A helical minibinder against a Hyphomicrobiales cold-shock protein

The target was a cold-shock protein from Hyphomicrobiales, possibly one domain of a longer chain. Its site combined a largely nonpolar stretch of strand and loop with a short helix and an adjoining loop bearing charged residues.

Target sequence: MQPYSARAPAAVTPHGIFIQPDDGGADVFVHISAVERAGLRGLNDGQKIKYEIVQDRRSGKSSADNLSVD

Starting binder: SKIKQLAMMLFFQVRLQASRMKKKGISLEEVVKEIKNSKNFKKIKKLSKKERKEVAKIMRENFKEVKKDIDKELALLVKELLKKVIKELLN

In silico complex, binder last:
């Protein structure tokens, strides 16, 4: 279930990356643990990523998870 | 800055590859080879030596920041992989 797609990275931080949704919406944060869980070895500029949006119940903040690359 | 973004991209790649080493038992030598052949590494290799030293500095600083947030075994792998990658970058 990966209804969203984006280009990575828009920005890189010590804790994760921001990806730019293909639909033109605001950048979405991806924690590095989600990238690790997807088994990715690295990301290239403009890498297309499919993802799901998950919400942290404690903070209410949304982030990307369940990533895949085609 | 462009140098900072390139450094952060390579450091991110180092962290992901170290995770592969831990989870799948991929050798240090194999992972170094994959990183050296990557677009991220090749972009940085084309920079001046002064700029490549700045990349190395930024990556070392970020390792110090993140090592508190990852388990000890993974931190040791990131440290060893980063050491080898910096050696190749400055070579």

All structures and binding outcomes here were computed, not measured. The starting binder laid its first helix across the site, with M8, M9 and F12 near target V12, and L16 against target V35, E36 and L40 to G42. Each variant was made from, and compared with, the best design so far, called the incumbent.

M9V with N62L was disfavored by the calculation. The shorter V9 kept target V12 but lost P9 and N44, while L62 settled against target P14, which N62 had only grazed. The lost reach may have outweighed that gain, though the changes were not separated.

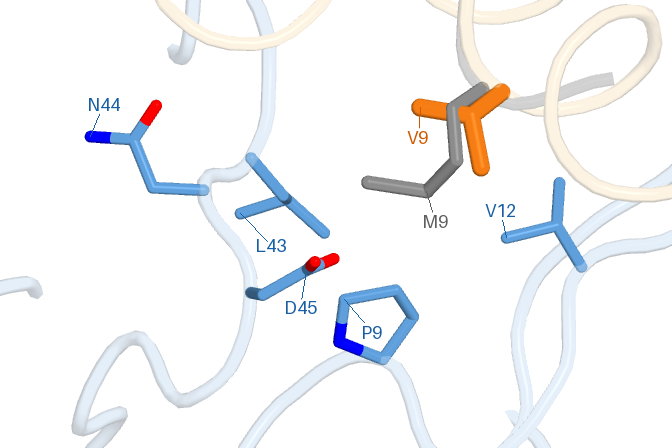
M9V near target P9, V12 and N44, with the old side chain gray, the new one orange and target residues blue. Throughout, dashed lines are the polar contacts of just the one model drawn; the text goes by what most predictions agree on, which may be fewer bonds.

N62F alone was computed to be unfavorable. The ring rested on target P14, but binder F12 lost target V12 and binder S19 lost target E36. Fitting a ring into these surroundings may have displaced the first helix.

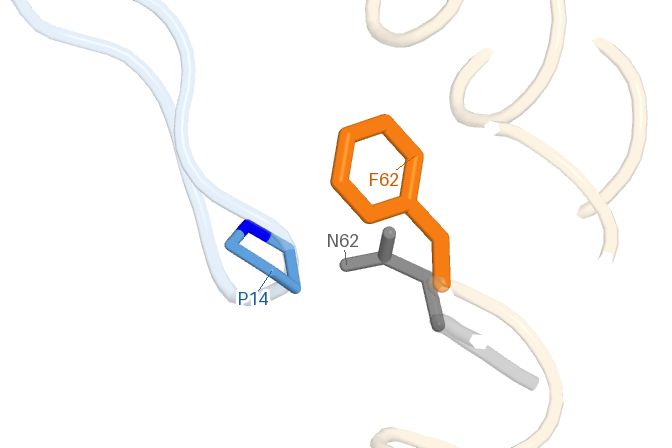
N62F beside target P14.

The calculation disfavored R20K with K39R. K20, like the arginine before it, put a positive charge against target R41. R39 made fuller contact with target N44, but binder M9 lost target V12. Both changes conserved charge, and the contacts offered no clear explanation.

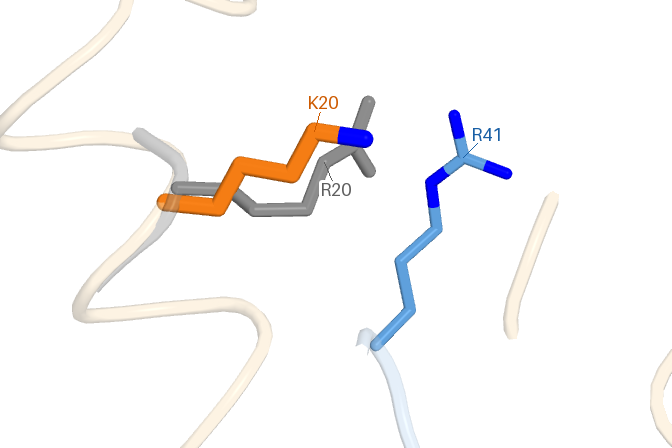
R20K beside target R41.

M8W was computed to be unfavorable. Methionine had touched target V12, T13 and P14, whereas tryptophan missed P14, and binder F12 lost target V12. The rigid ring was probably too bulky here.

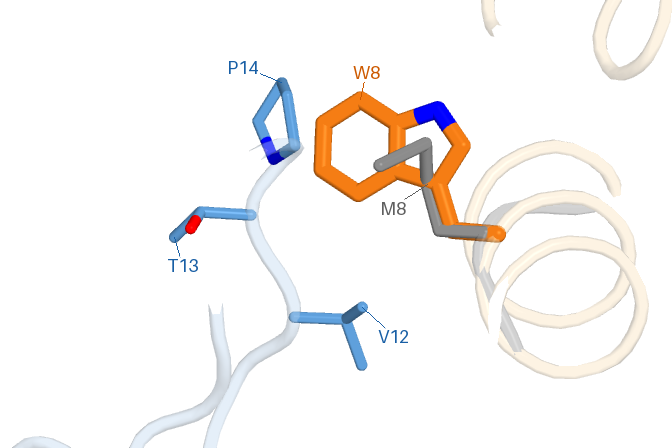
M8W with target V12, T13 and P14.

L16R was strongly disfavored by the calculation. Leucine had nestled among target V35, E36, L40, R41 and G42, and with arginine the binder could not be placed reliably. A long, charged side chain presumably suited neither the nonpolar contacts nor the nearby positive R41.

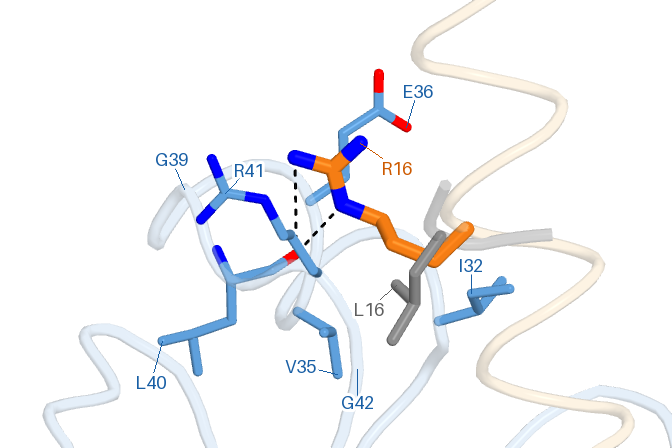
L16R among target V35, E36, L40, R41 and G42.

Q17K with R20N was computed to be highly unfavorable. N20 removed a positive charge near target R41 but gave up most of the contact with it, while K17 brought a new positive charge close by. The pair may have kept the repulsion while losing the packing.

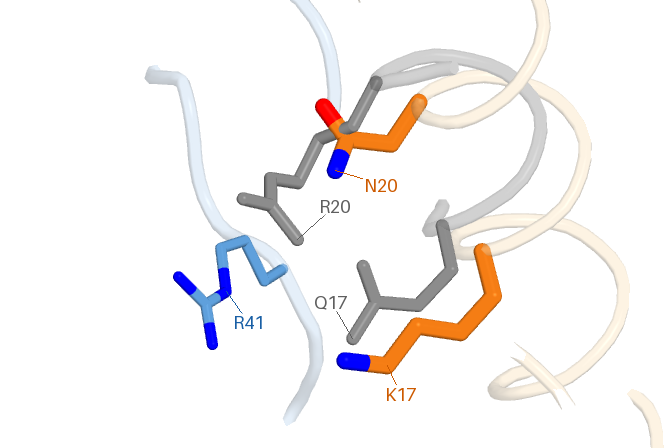
R20N and Q17K beside target R41.

Q13Y was disfavored by the calculation. Glutamine had lain against target G42, whereas tyrosine only brushed R41. Binder Q17 and S19 gained hydrogen bonds, but L16 lost target E36 and R41, suggesting that the ring unsettled its neighbor.

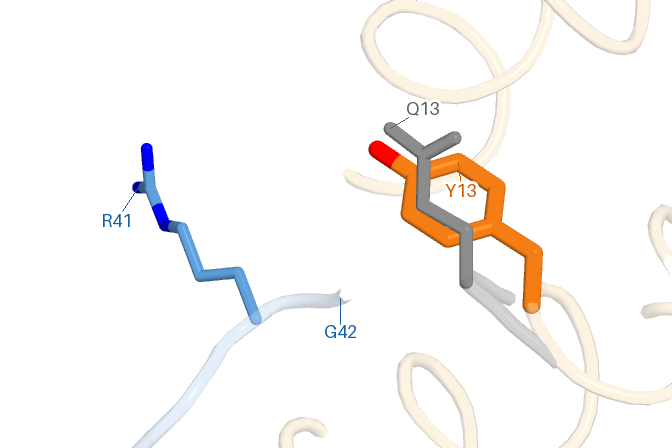
Q13Y near target R41 and G42.

The calculation strongly disfavored L16Y. The leucine's contacts around target V35 gave way to an uncertain binding pose, plausibly because a large ring could not fit the same space.

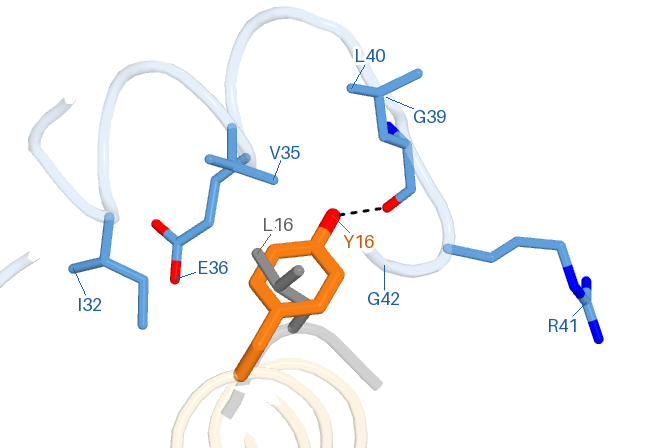
L16Y near target V35, E36, L40 and R41.

Pairing L16Y with L74I was computed to be highly unfavorable, again without a dependable pose. Binder L74, in the fifth helix, had made no consistent target contact, and the tyrosine alone was enough to account for the result.

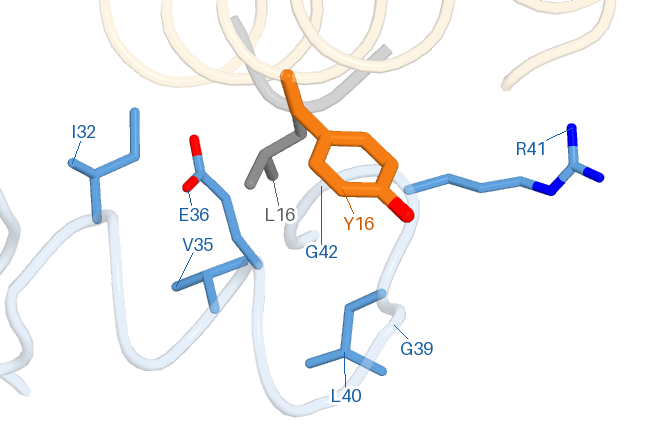
L16Y with target I32, V35, E36 and G42.

R15M was computed to be unfavorable. Arginine had hydrogen-bonded to the backbone of target P14 and leaned on I32. Methionine could not donate that bond and scarcely reached I32, losses that new polar contacts from binder S19 and K23 to target E36 apparently did not offset.

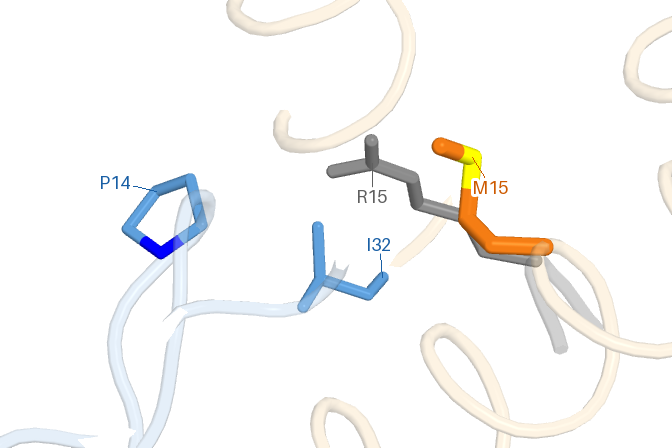
R15M with target P14 and I32.

M8G was favored by the calculation and became the incumbent. Glycine gave up the methionine's contacts with target V12, T13 and P14, apart from a faint touch on V12. However, binder Q5 now reached target P9, M9 reached L43, and N62 closed against P14. Removing the side chain probably let the surrounding residues seat better.

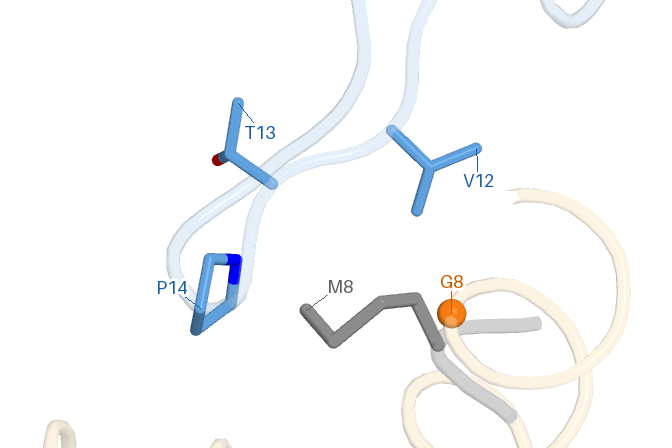
M8G with target V12, T13 and P14.

G8E with E65P, made on this new incumbent, was computed to be highly unfavorable. E8 contacted target V12, but the recent gains at target P9 and L43 vanished, and P65 lost the glutamate's contact with target P14. Refilling position 8, putting proline into the fourth helix, or both could have been responsible.

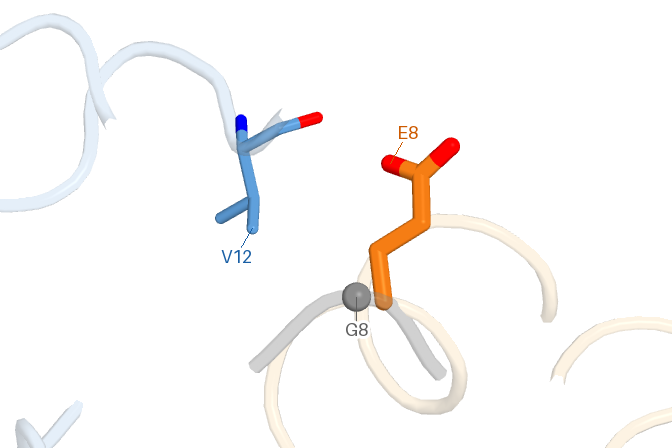
G8E beside target V12.

The calculation strongly disfavored L16M. Methionine retained the leucine's contacts with target I32, V35, E36 and R41 and lost G42. That modest difference hardly explained so large an effect, but together with arginine and tyrosine it suggested a need for leucine's compact, branched shape.

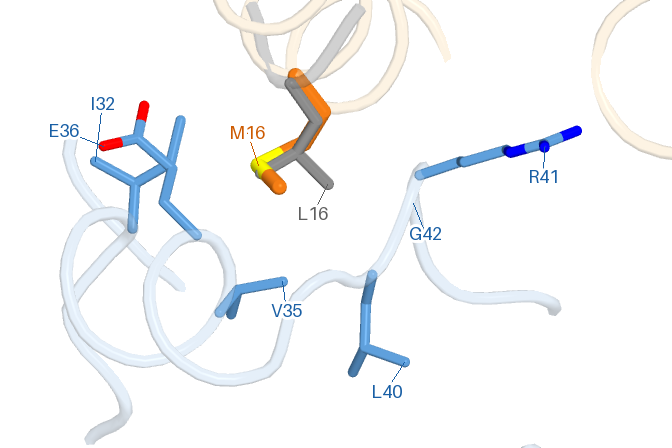
L16M among target I32, V35, E36, R41 and G42.

Q13K with V66G was computed to be unfavorable. K13 loosened the contact with target G42, and G66 largely gave up the valine's hold on target P14 and H15. Binder R15 also traded its hydrogen bond to the P14 backbone for a salt bridge with target E36. Either change could have weakened the fit.

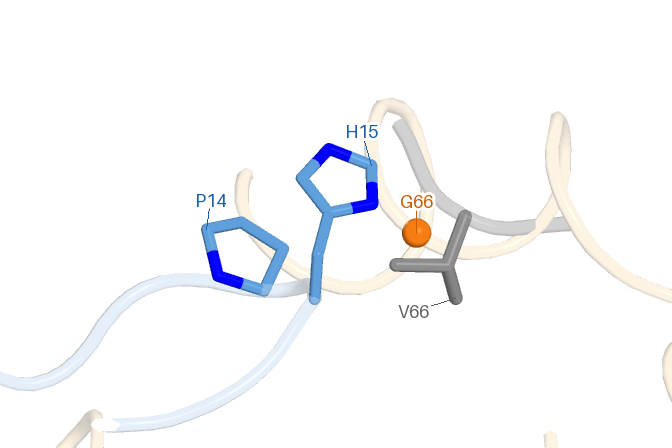
V66G near target P14 and H15.

N62F, now on the G8 background, was favored by the calculation and carried forward. Where asparagine had touched only target P14, the ring spread across V12, T13 and P14, the surface once covered by binder M8. Binder K2 also gained a salt bridge with target D45. Only M8G distinguished this variant from the earlier, disfavored N62F, so the ring probably needed the space that glycine had opened.

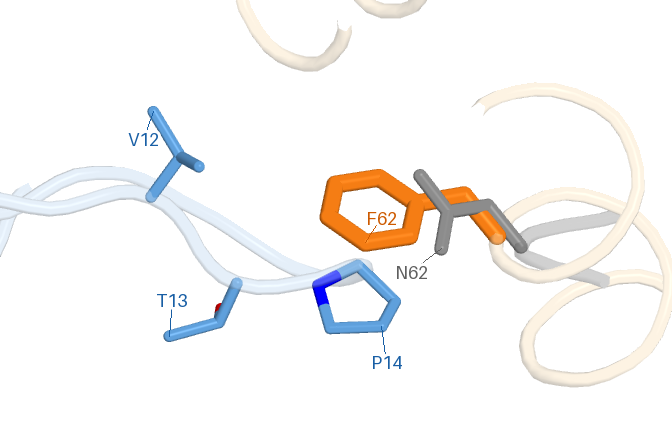
N62F with target V12, T13 and P14.

Q5E with F12I was computed to be favorable, and both changes joined the incumbent. E5 kept target P9 but lost a hydrogen bond to the A10 backbone and lay near the like-charged D45. I12 kept target G16 and I32 while releasing P14, H15 and I17. Meanwhile, binder M9 gained target I17 and N44, and binder F11 gained P14. The smaller I12 may have made room for its neighbors, but neither change was tested alone.

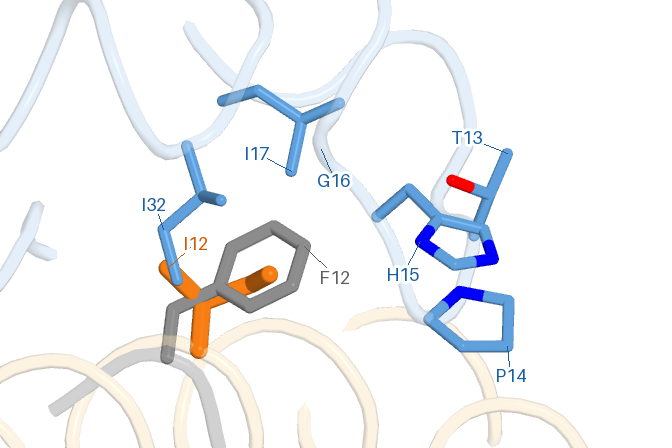
F12I with target P14, H15, G16, I17 and I32.

F11K was strongly disfavored by the calculation. The ring had lain against target P14, whereas lysine contacted V12, and binder K2, E5 and L6 lost contacts with target D45 and P9. Replacing a nonpolar ring with a charge appeared to shift the start of the helix.

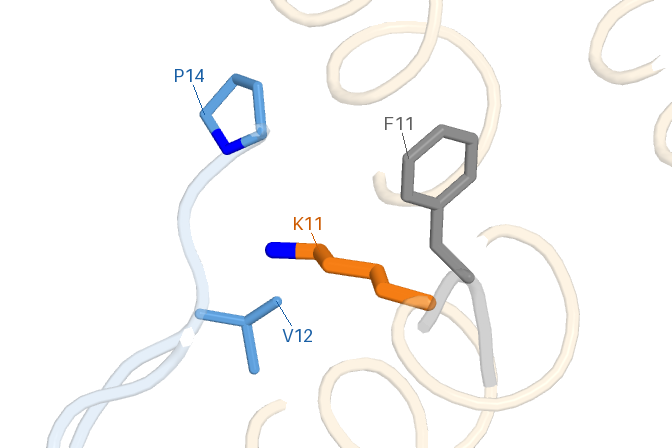
F11K near target V12 and P14.

F62V was computed to be highly unfavorable. Valine kept target P14 but lost V12 and T13, and binder M9, F11 and I12 each lost contact with part of the same stretch. It was probably too short to replace the ring.

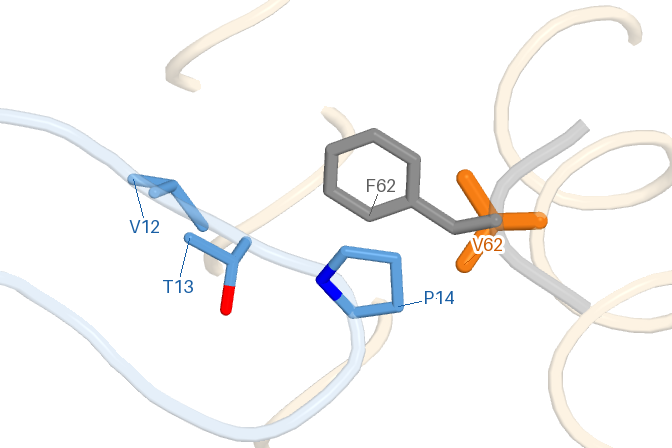
F62V with target V12, T13 and P14.

The best design overall carried Q5E, M8G, F12I and N62F. It was strongly favored over the starting binder by the calculation, and its interface was predicted with confidence.

Final binder: SKIKELAGMLFIQVRLQASRMKKKGISLEEVVKEIKNSKNFKKIKKLSKKERKEVAKIMREFFKEVKKDIDKELALLVKELLKKVIKELLN

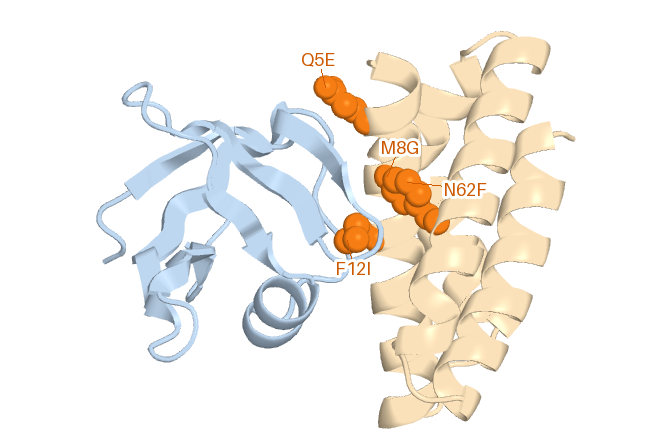
The final complex, with the target pale blue, the binder pale orange and side chains that differ from the start as orange spheres.

Overall, the predictions favored close nonpolar coverage of target V12 to P14, supplied by binder F62 and F11, with glycine at position 8 apparently leaving room. They also favored keeping L16 against target I32, V35, E36 and R41, and a hydrogen-bond donor, R15, at the P14 backbone. The long, flexible M9 spanned target P9, I17, L43 and N44, with I12 against G16 and I32 and Q13 against G42. The evidence for M9, I12 and E5 came only from paired changes. Around this core, the model placed salt bridges from binder K2, K43, K23 and E34 to target D45, E36 and R41, although none was tested directly.

The predictions argued against arginine, tyrosine or even methionine at binder position 16, bulk at 8, tyrosine at 13, methionine at 15, lysine at 11 and valine at 62. Phenylalanine at 62 was favored only after the methionine at 8 was gone, so those positions are best designed together.